# Designing a minibinder against a SKP1-like protein

The surface our binder covers is mostly helical, with a few connecting loops, and mixes aliphatic and aromatic side chains with charged ones. It belongs to a SKP1-like protein from flowering plants (Mesangiospermae). The binder has 64 residues and meets the target through two helices and the loop between them.

Target sequence: MSSLKKISLRSSDGEVFEVEEAVALESQTIKFLIEDDCAGSDIPISNVTSNILAKVLEYLKRHVEADDKAADDKAAADNDLKVFDAEFVKVDQKTLFDLILAANYLNIKGLLDLTCQTVADMIKGKTPEEIRKTFNIKNDFTPEEEEEVRRENAWAFE

Starting binder: NKKRERKKKYFYRLMKELADGFRKQGLIEDKDLLLKIARHILKVNIEDKDMIEEIIEEMEEYLQ

This is the structural model for those sequences.
């Protein structure tokens, strides 16, 4: 019966998404909003645009479906989910950070862990200079400070 | 001990610079989220869990 109940979510830019309650309850923020509710009308999701909310709901629906399939074949379900997650985070940097912010606001632990780990993977094996380029961070160091950081990097990993 | 302290100092400096850069660009401003991201990065690079926690403690003081 719970799978028949629909929850209406309204993005920050006004688009309404109807989703099964089971999917919505994977967000602790939405769960609390439902419980505090709020009269059974659209639940406004502040600071999450429609294109980001759509991706968040895609993630949640797929993970709920995988949990159902795990009862039959856990290994196959886990492998399928790994493939989905890897593809899901193949997004541009803006979308990645928007997903981080949305996962944090909506308190979706799995999505937050996935997206934060994606940032860590982008940095893996890079020098500070390469990391600055990746995220377009301006360098406030003098040439002497930069050389010191380079020497310390090389030395620190031996 | 010297090698351990230099590795800790290097990664602390890297996390501080990254957090400052994310804040400057408006990418991530929330302290707790910056610390979560830093923890993920440190875990990929550092096996010493005590060193990770030491770095995070210094970041908590810095980011206030």
């Amino acid at each position: 019966m719970s799978s028949l109940k629909k929850i209406s979510l309204r993005s920050s830019d006004g688009e309404v998404f109807e989703v099964e309650e089971a999917v919505a309850l994977e967000s602790q923020t939405i769960k609390f909003l439902i419980e505090d509710d709020c009269a059974g009308s659209d639940i406004p999701i502040s600071n999450v645009t429609s294109n980001i909310l759509a991706k968040v709901l895609e993630y949640l629906k797929r993970h709920v479906e995988a949990d159902d399939k795990a009862a039959d074949d856990k290994a196959a379900a886990d492998n399928d989910l790994k493939v989905f997650d890897a593809e899901f985070v193949k997004v541009d940097q803006k979308t990645l950070f928007d997903l981080i912010l949305a996962a944090n606001y909506l308190n979706i632990k799995g999505l937050l862990d996935l997206t934060c780990q994606t940032v860590a993977d982008m940095i893996k094996g890079k020098t500070p200079e390469e990391i600055r380029k990746t995220f377009n961070i301006k360098n406030d160091f003098t040439p002497e400070e930069e050389e010191e950081v380079r020497r310390e990097n090389a030395w620190a990993f031996e | 001990n010297k090698k351990r302290e230099r590795k800790k100092k290097y990664f602390y400096r890297l996390m501080k610079e990254l957090a400052d850069g994310f804040r400057k660009q408006g990418l991530i401003e929330d302290k707790d989220l910056l610390l979560k991201i830093a923890r993920h990065i440190l875990k990929v690079n550092i096996e010493d869990k005590d060193m990770i926690e030491e770095i995070i403690e210094e970041m908590e003081e810095y980011l206030q």

All structures and binding effects here come from computation, and none has been tested experimentally. Mutations are always in the binder, and each design is compared with the parent, the best sequence up to that point.

## 1. Ile41Asn

The predicted change in binding for Ile41Asn is a decrease. In helix 2, Ile41 rests against target Ala120 and Ile123, and asparagine reaches the same pair. Their nonpolar side chains offer its amide no hydrogen bonds, which probably explains the loss. We keep the parent.

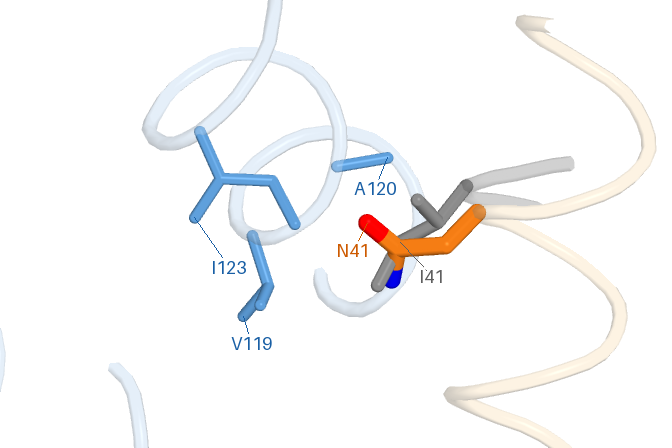
Ile41Asn beside target Val119, Ala120 and Ile123, with the old side chain gray, the new one orange and target residues blue. Throughout, dashed lines are the polar contacts of just the one model drawn; some don't hold up in repeat predictions, and the text doesn't count them.

## 2. Glu17Ala/His40Phe

The sequence containing Glu17Ala/His40Phe is predicted to bind far more loosely. In helix 1, alanine gives up Glu17's salt bridge to target Arg132. Phe40 keeps histidine's neighbors, target Asp113, Cys116 and Gln117, but cannot hydrogen-bond to Gln117. Either lost polar interaction could be responsible, and both mutations are dropped.

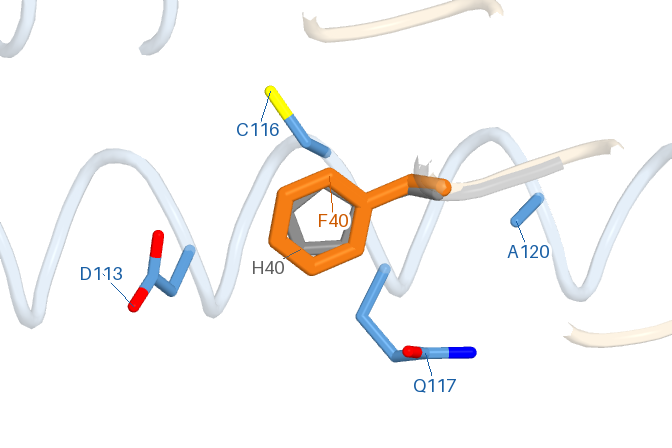
His40Phe with target Asp113, Cys116, Gln117 and Ala120.

## 3. Leu33Phe

According to the model, Leu33Phe likely weakens binding greatly. Leu33, in helix 2, fits against target Ile100 and Asn104. With phenylalanine the binder cannot be placed reliably, so we have no new contacts to interpret. The ring may be too bulky for this site, and leucine stays.

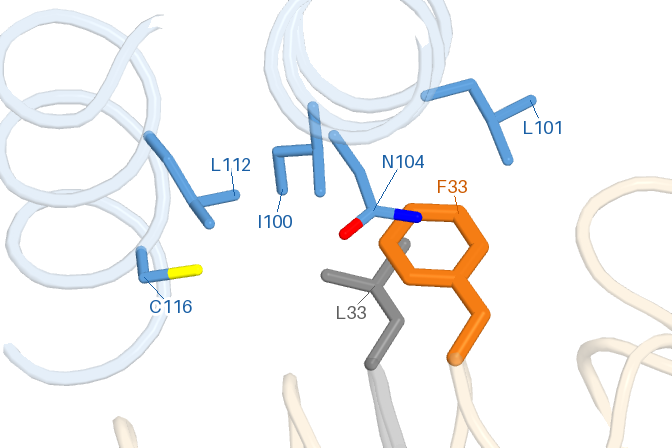
Leu33Phe among target Ile100, Leu101, Asn104, Leu112 and Cys116.

## 4. Tyr10Ile/Gly21Ile

For Tyr10Ile/Gly21Ile, the computed effect is a large drop in binding. Tyr10 spans target Pro128, Asn153 and Phe157, whereas the shorter isoleucine finds no lasting partner. Gly21 only grazed target Ile137, and Ile21 now meets Ile131 and Arg132. Binder Lys3 and Phe11 also lose contacts, suggesting that helix 1 shifts. Neither mutation is kept.

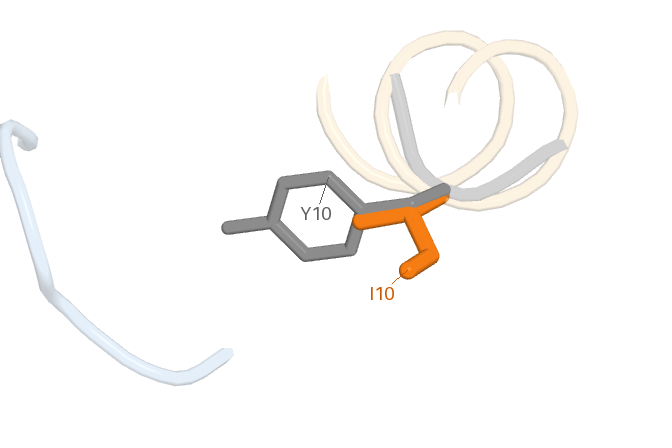
Tyr10Ile, with the old binder laid onto the new pose and no target residue close enough to draw.

## 5. Lys2Pro

The binder carrying Lys2Pro is expected to hold the target more tightly. Lys2 only brushes target Trp155, and proline makes no consistent contact here, so the contacts do not explain the gain. Proline often suits the first turn of a helix and might steady it. This design becomes the parent.

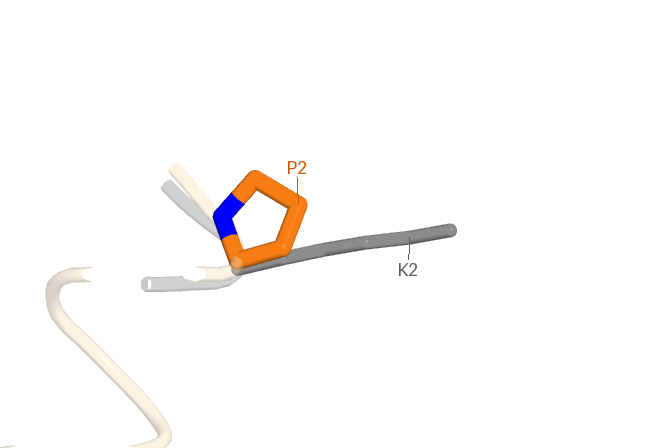
Lys2Pro, with no target residue near enough to be drawn.

## 6. Lys3Val/Lys7Met/Ile41Tyr

The model suggests that Lys3Val/Lys7Met/Ile41Tyr diminishes binding. Both lysines lightly touched target Trp155, and their replacements have no stable contact. Tyr41 still meets target Ala120 and Ile123, but its bulk may displace the binder: Gln25, in helix 1, loses a hydrogen bond to the backbone of target Phe135. We cannot separate the three effects, and the parent stands.

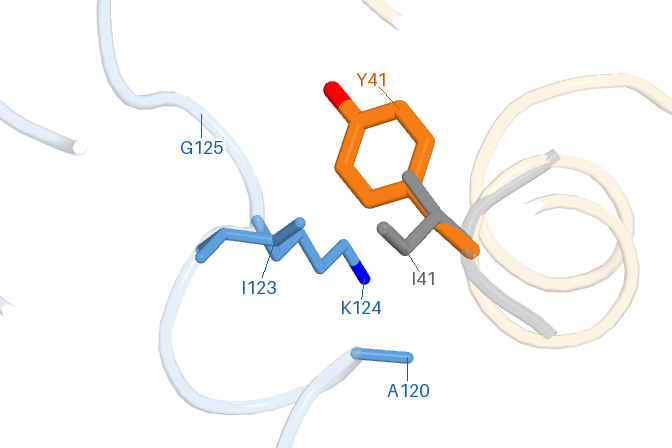
Ile41Tyr near target Ala120, Ile123, Lys124 and Gly125, with the old binder laid onto the new pose.

## 7. Phe11Tyr

With Phe11Tyr, predicted binding falls. This helix 1 position lies near target Phe157, but neither ring holds a persistent contact in this comparison. The contacts leave the cost of the added hydroxyl unexplained, and we retain phenylalanine.

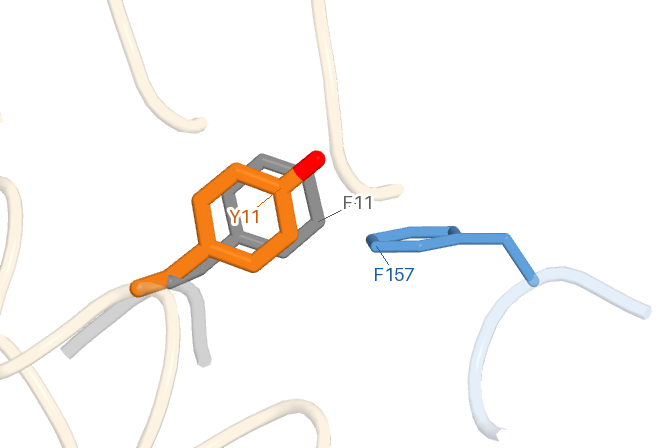
Phe11Tyr beside target Phe157.

## 8. Arg6Lys

The sequence containing Arg6Lys is predicted to bind about as tightly as the parent. Both residues lie against target Trp155 from helix 1. Each offers a long aliphatic stem and a positive tip, so the ring probably sees a similar partner. Arginine stays.

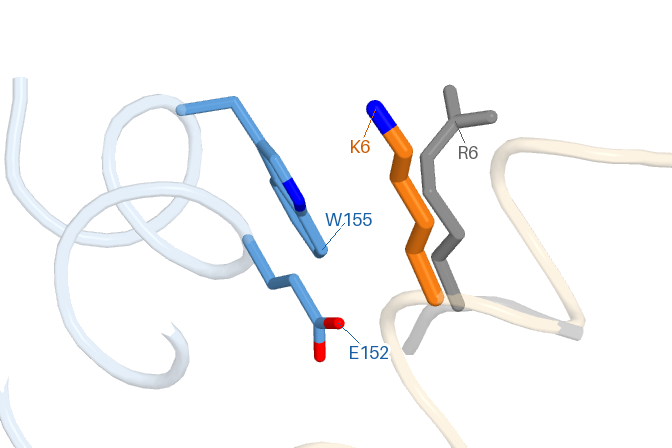
Arg6Lys with target Glu152 and Trp155.

## 9. Arg13Tyr/Leu33Ile/Lys36Asn

By the model's estimate, Arg13Tyr/Leu33Ile/Lys36Asn sharply reduces binding. Tyr13 gains contact with target Pro128, Val149 and Asn153 but forfeits arginine's salt bridge to Glu152. Ile33 keeps target Asn104 and loses Ile100. The short Asn36 hardly reaches target Leu112, Asp113 and Cys116, and lysine's salt bridge to Asp113 disappears. Any of these losses could matter, and the set is discarded.

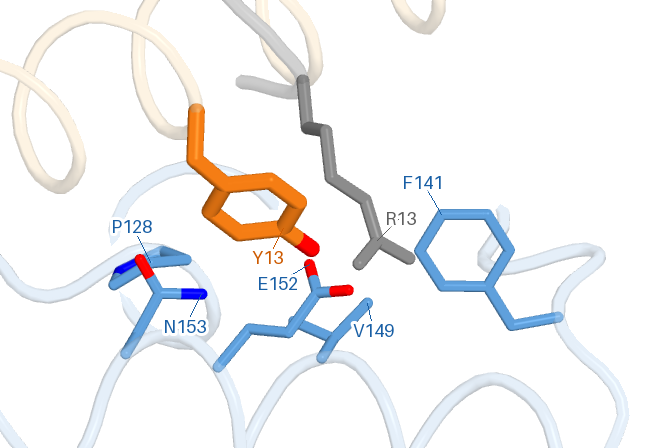
Arg13Tyr among target Pro128, Phe141, Val149, Glu152 and Asn153.

## 10. Ile41Val/Asn45Gln

The computed change in binding for Ile41Val/Asn45Gln is an increase. Valine preserves contact with target Ala120 and Ile123. Further along helix 2, Gln45 skims target Ile123, Lys124 and Gly125, where asparagine had no firm contact. Binder Leu18 also gains Ile123. A smaller nonpolar residue at 41 may let the helices settle closer, although glutamine could equally contribute. Both enter the new parent.

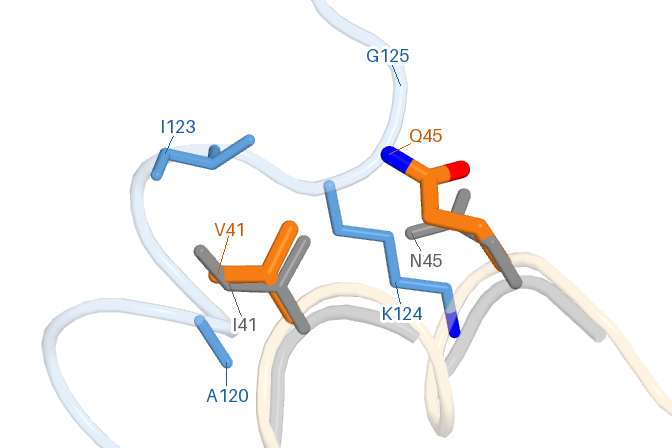
Ile41Val/Asn45Gln beside target Ala120, Ile123, Lys124 and Gly125.

## 11. Arg6Met/Lys36Tyr/Ala38Phe

The binder containing Arg6Met/Lys36Tyr/Ala38Phe is predicted to bind more tightly. Flexible Met6 extends arginine's contact with target Trp155 to Glu152 and Ala156, while binder Lys3 gains a salt bridge to target Glu158. Tyr36 covers target Leu112 and Cys116, trades the Asp113 salt bridge for a hydrogen bond, and removes a positive charge near target Lys109. Position 38 has no regular target contact before or after. The credit belongs to the set, and all three are carried forward.

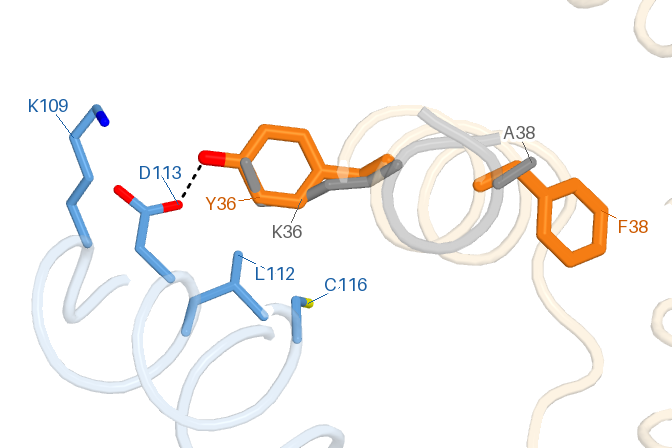
Lys36Tyr/Ala38Phe with target Lys109, Leu112, Asp113 and Cys116.

## 12. Ile37Val

In the model, Ile37Val likely has little effect on binding. This helix 2 residue exchanges target Ile100 for Cys116 and Val119. Binder His40 gains a hydrogen bond to target Asp113, while Ile28 in the binder's loop loses target Leu101. The gains and losses seem to balance, and isoleucine remains.

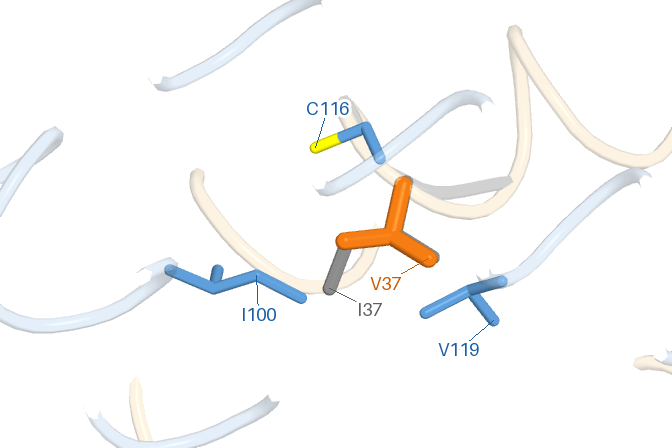
Ile37Val among target Ile100, Cys116 and Val119.

## 13. Lys3Arg/Phe11Leu/His40Asn

For Lys3Arg/Phe11Leu/His40Asn, the predicted effect is a steep decrease in binding. Arg3 hydrogen-bonds to the backbone of target Trp155 and touches Ala156, but lacks lysine's salt bridge to Glu158. Leu11, like phenylalanine, contacts target Phe157. The smaller Asn40 keeps only Cys116 on the target, releasing Asp113 and Gln117. This is the second large predicted loss involving His40, though neither isolates it. We keep the parent.

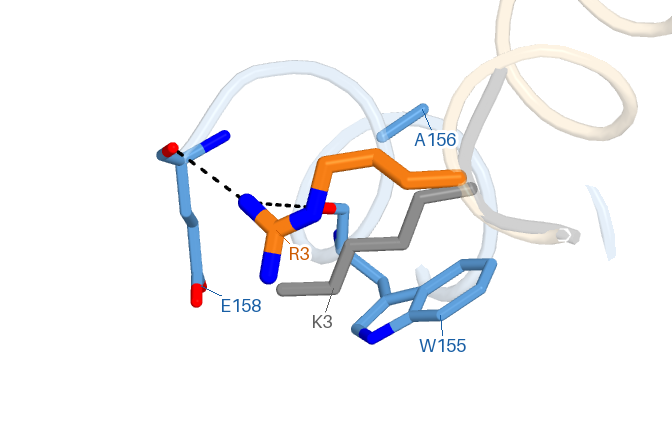
Lys3Arg beside target Trp155, Ala156 and Glu158.

## 14. Leu18Val

The sequence with Leu18Val is expected to bind with much the same tightness. Leu18 reaches from helix 1 to target Ile123 and Phe135, whereas valine merely grazes Ile131 and Ile137. Binder Leu14 and Glu17 regain close contact with target Pro128 and Arg132, respectively, which may compensate. Leucine is retained.

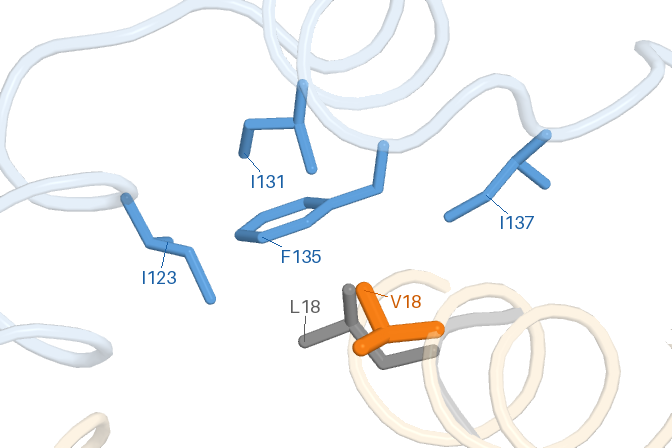
Leu18Val among target Ile123, Ile131, Phe135 and Ile137.

## 15. Phe22Trp/Tyr36Lys

The model indicates that Phe22Trp/Tyr36Lys leaves binding about the same. In helix 1, the larger Trp22 keeps target Phe97 and Phe135 and adds Val119. Lys36 restores the salt bridge to target Asp113 and keeps Leu112, but loses Cys116. Both mutations may be harmless, or they may cancel. The parent is unchanged.

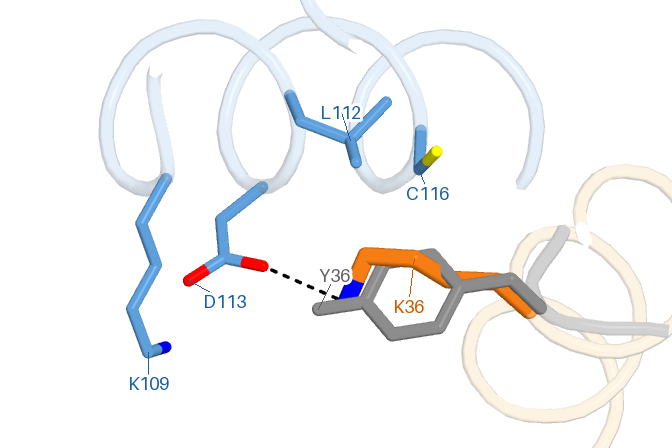
Tyr36Lys with target Lys109, Leu112, Asp113 and Cys116.

## 16. Gln45Lys

For Gln45Lys, the computed change in binding is negligible. Glutamine lightly touches target Ile123 and Lys124, while lysine leans more fully on Ile123 without forming a salt bridge. This peripheral position appears to accept either long polar side chain, and glutamine stays.

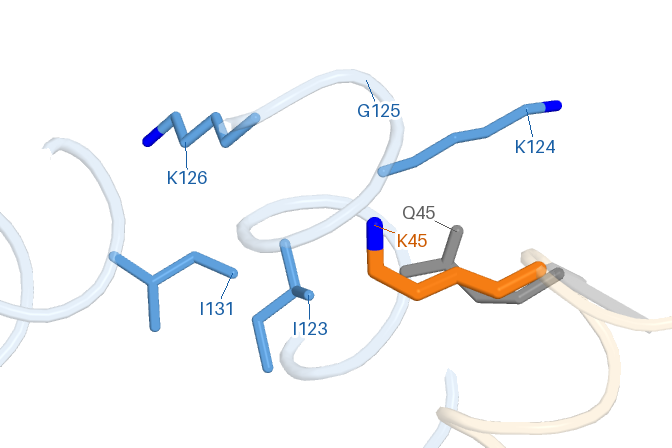
Gln45Lys near target Ile123, Lys124, Gly125, Lys126 and Ile131.

## 17. Lys3Leu/Leu33Ala

The binder carrying Lys3Leu/Leu33Ala is predicted to bind much more loosely. Leu3 loses both contact with target Trp155 and the salt bridge to Glu158, and binder Pro2 and Met6 shed contacts too. Ala33 still meets target Asn104 but no longer reaches Ile100. Two distant parts of the interface are disturbed, so either mutation could be the cause. Neither is kept.

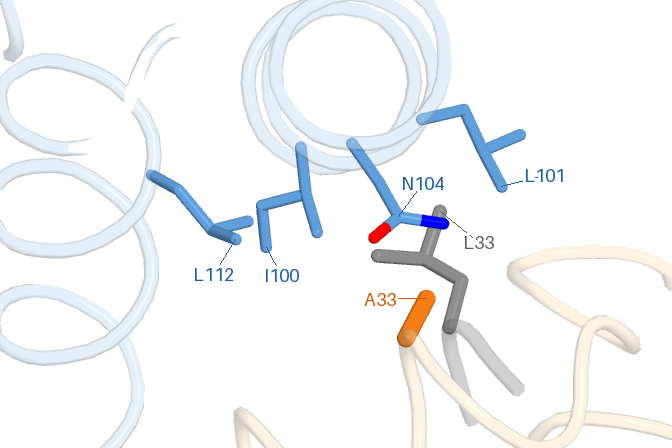
Leu33Ala among target Ile100, Leu101, Asn104 and Leu112.

## What this target wants from a binder

The best design overall is design 11, which carries Lys2Pro/Arg6Met/Lys36Tyr/Ala38Phe/Ile41Val/Asn45Gln. It is predicted to bind far better than the starting binder, with a confidently modeled interface.

Final binder: NPKREMKKKYFYRLMKELADGFRKQGLIEDKDLLLYIFRHVLKVQIEDKDMIEEIIEEMEEYLQ

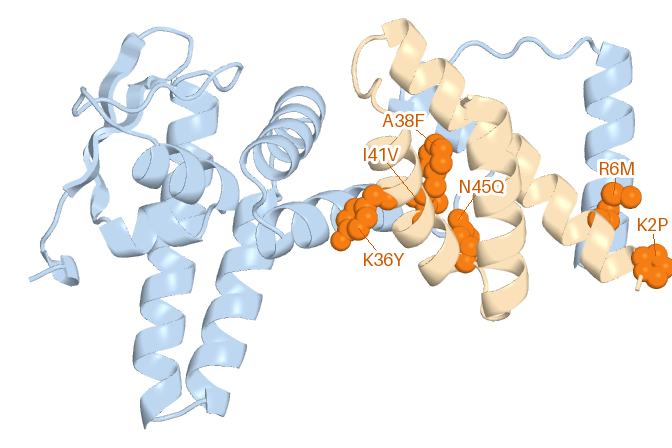
The final complex, with the target pale blue, the binder pale orange and side chains that differ from the start shown as orange spheres.

The predictions favor a nonpolar center with closely matched shapes. Binder Phe22, Leu27 and Ile28 gather around target Phe97, and Leu33 fits against target Ile100 and Asn104. Every design replacing Leu33 fares far worse, though only phenylalanine is tried alone. Position 41 seems to need a compact hydrophobic residue facing target Ala120 and Ile123. Positions 18 and 37 tolerate valine.

Along helix 1, the favored design covers target Trp155, Ala156 and Phe157 with Met6, Tyr10 and Phe11, and has proline at position 2. It pairs binder Lys3 with target Glu158, binder Lys9 and Arg13 with target Glu152, and binder Glu17 with target Arg132. In helix 2, the predictions favor histidine at 40 and a long residue at 36, tyrosine or lysine, that can bond to target Asp113.

The predictions argue against phenylalanine at 33, asparagine at 41 and tyrosine at 11. Less directly, since the evidence comes from combined mutations, they also discourage adding bulk at 41, shortening Tyr10, replacing His40 and removing salt bridges without supplying another interaction.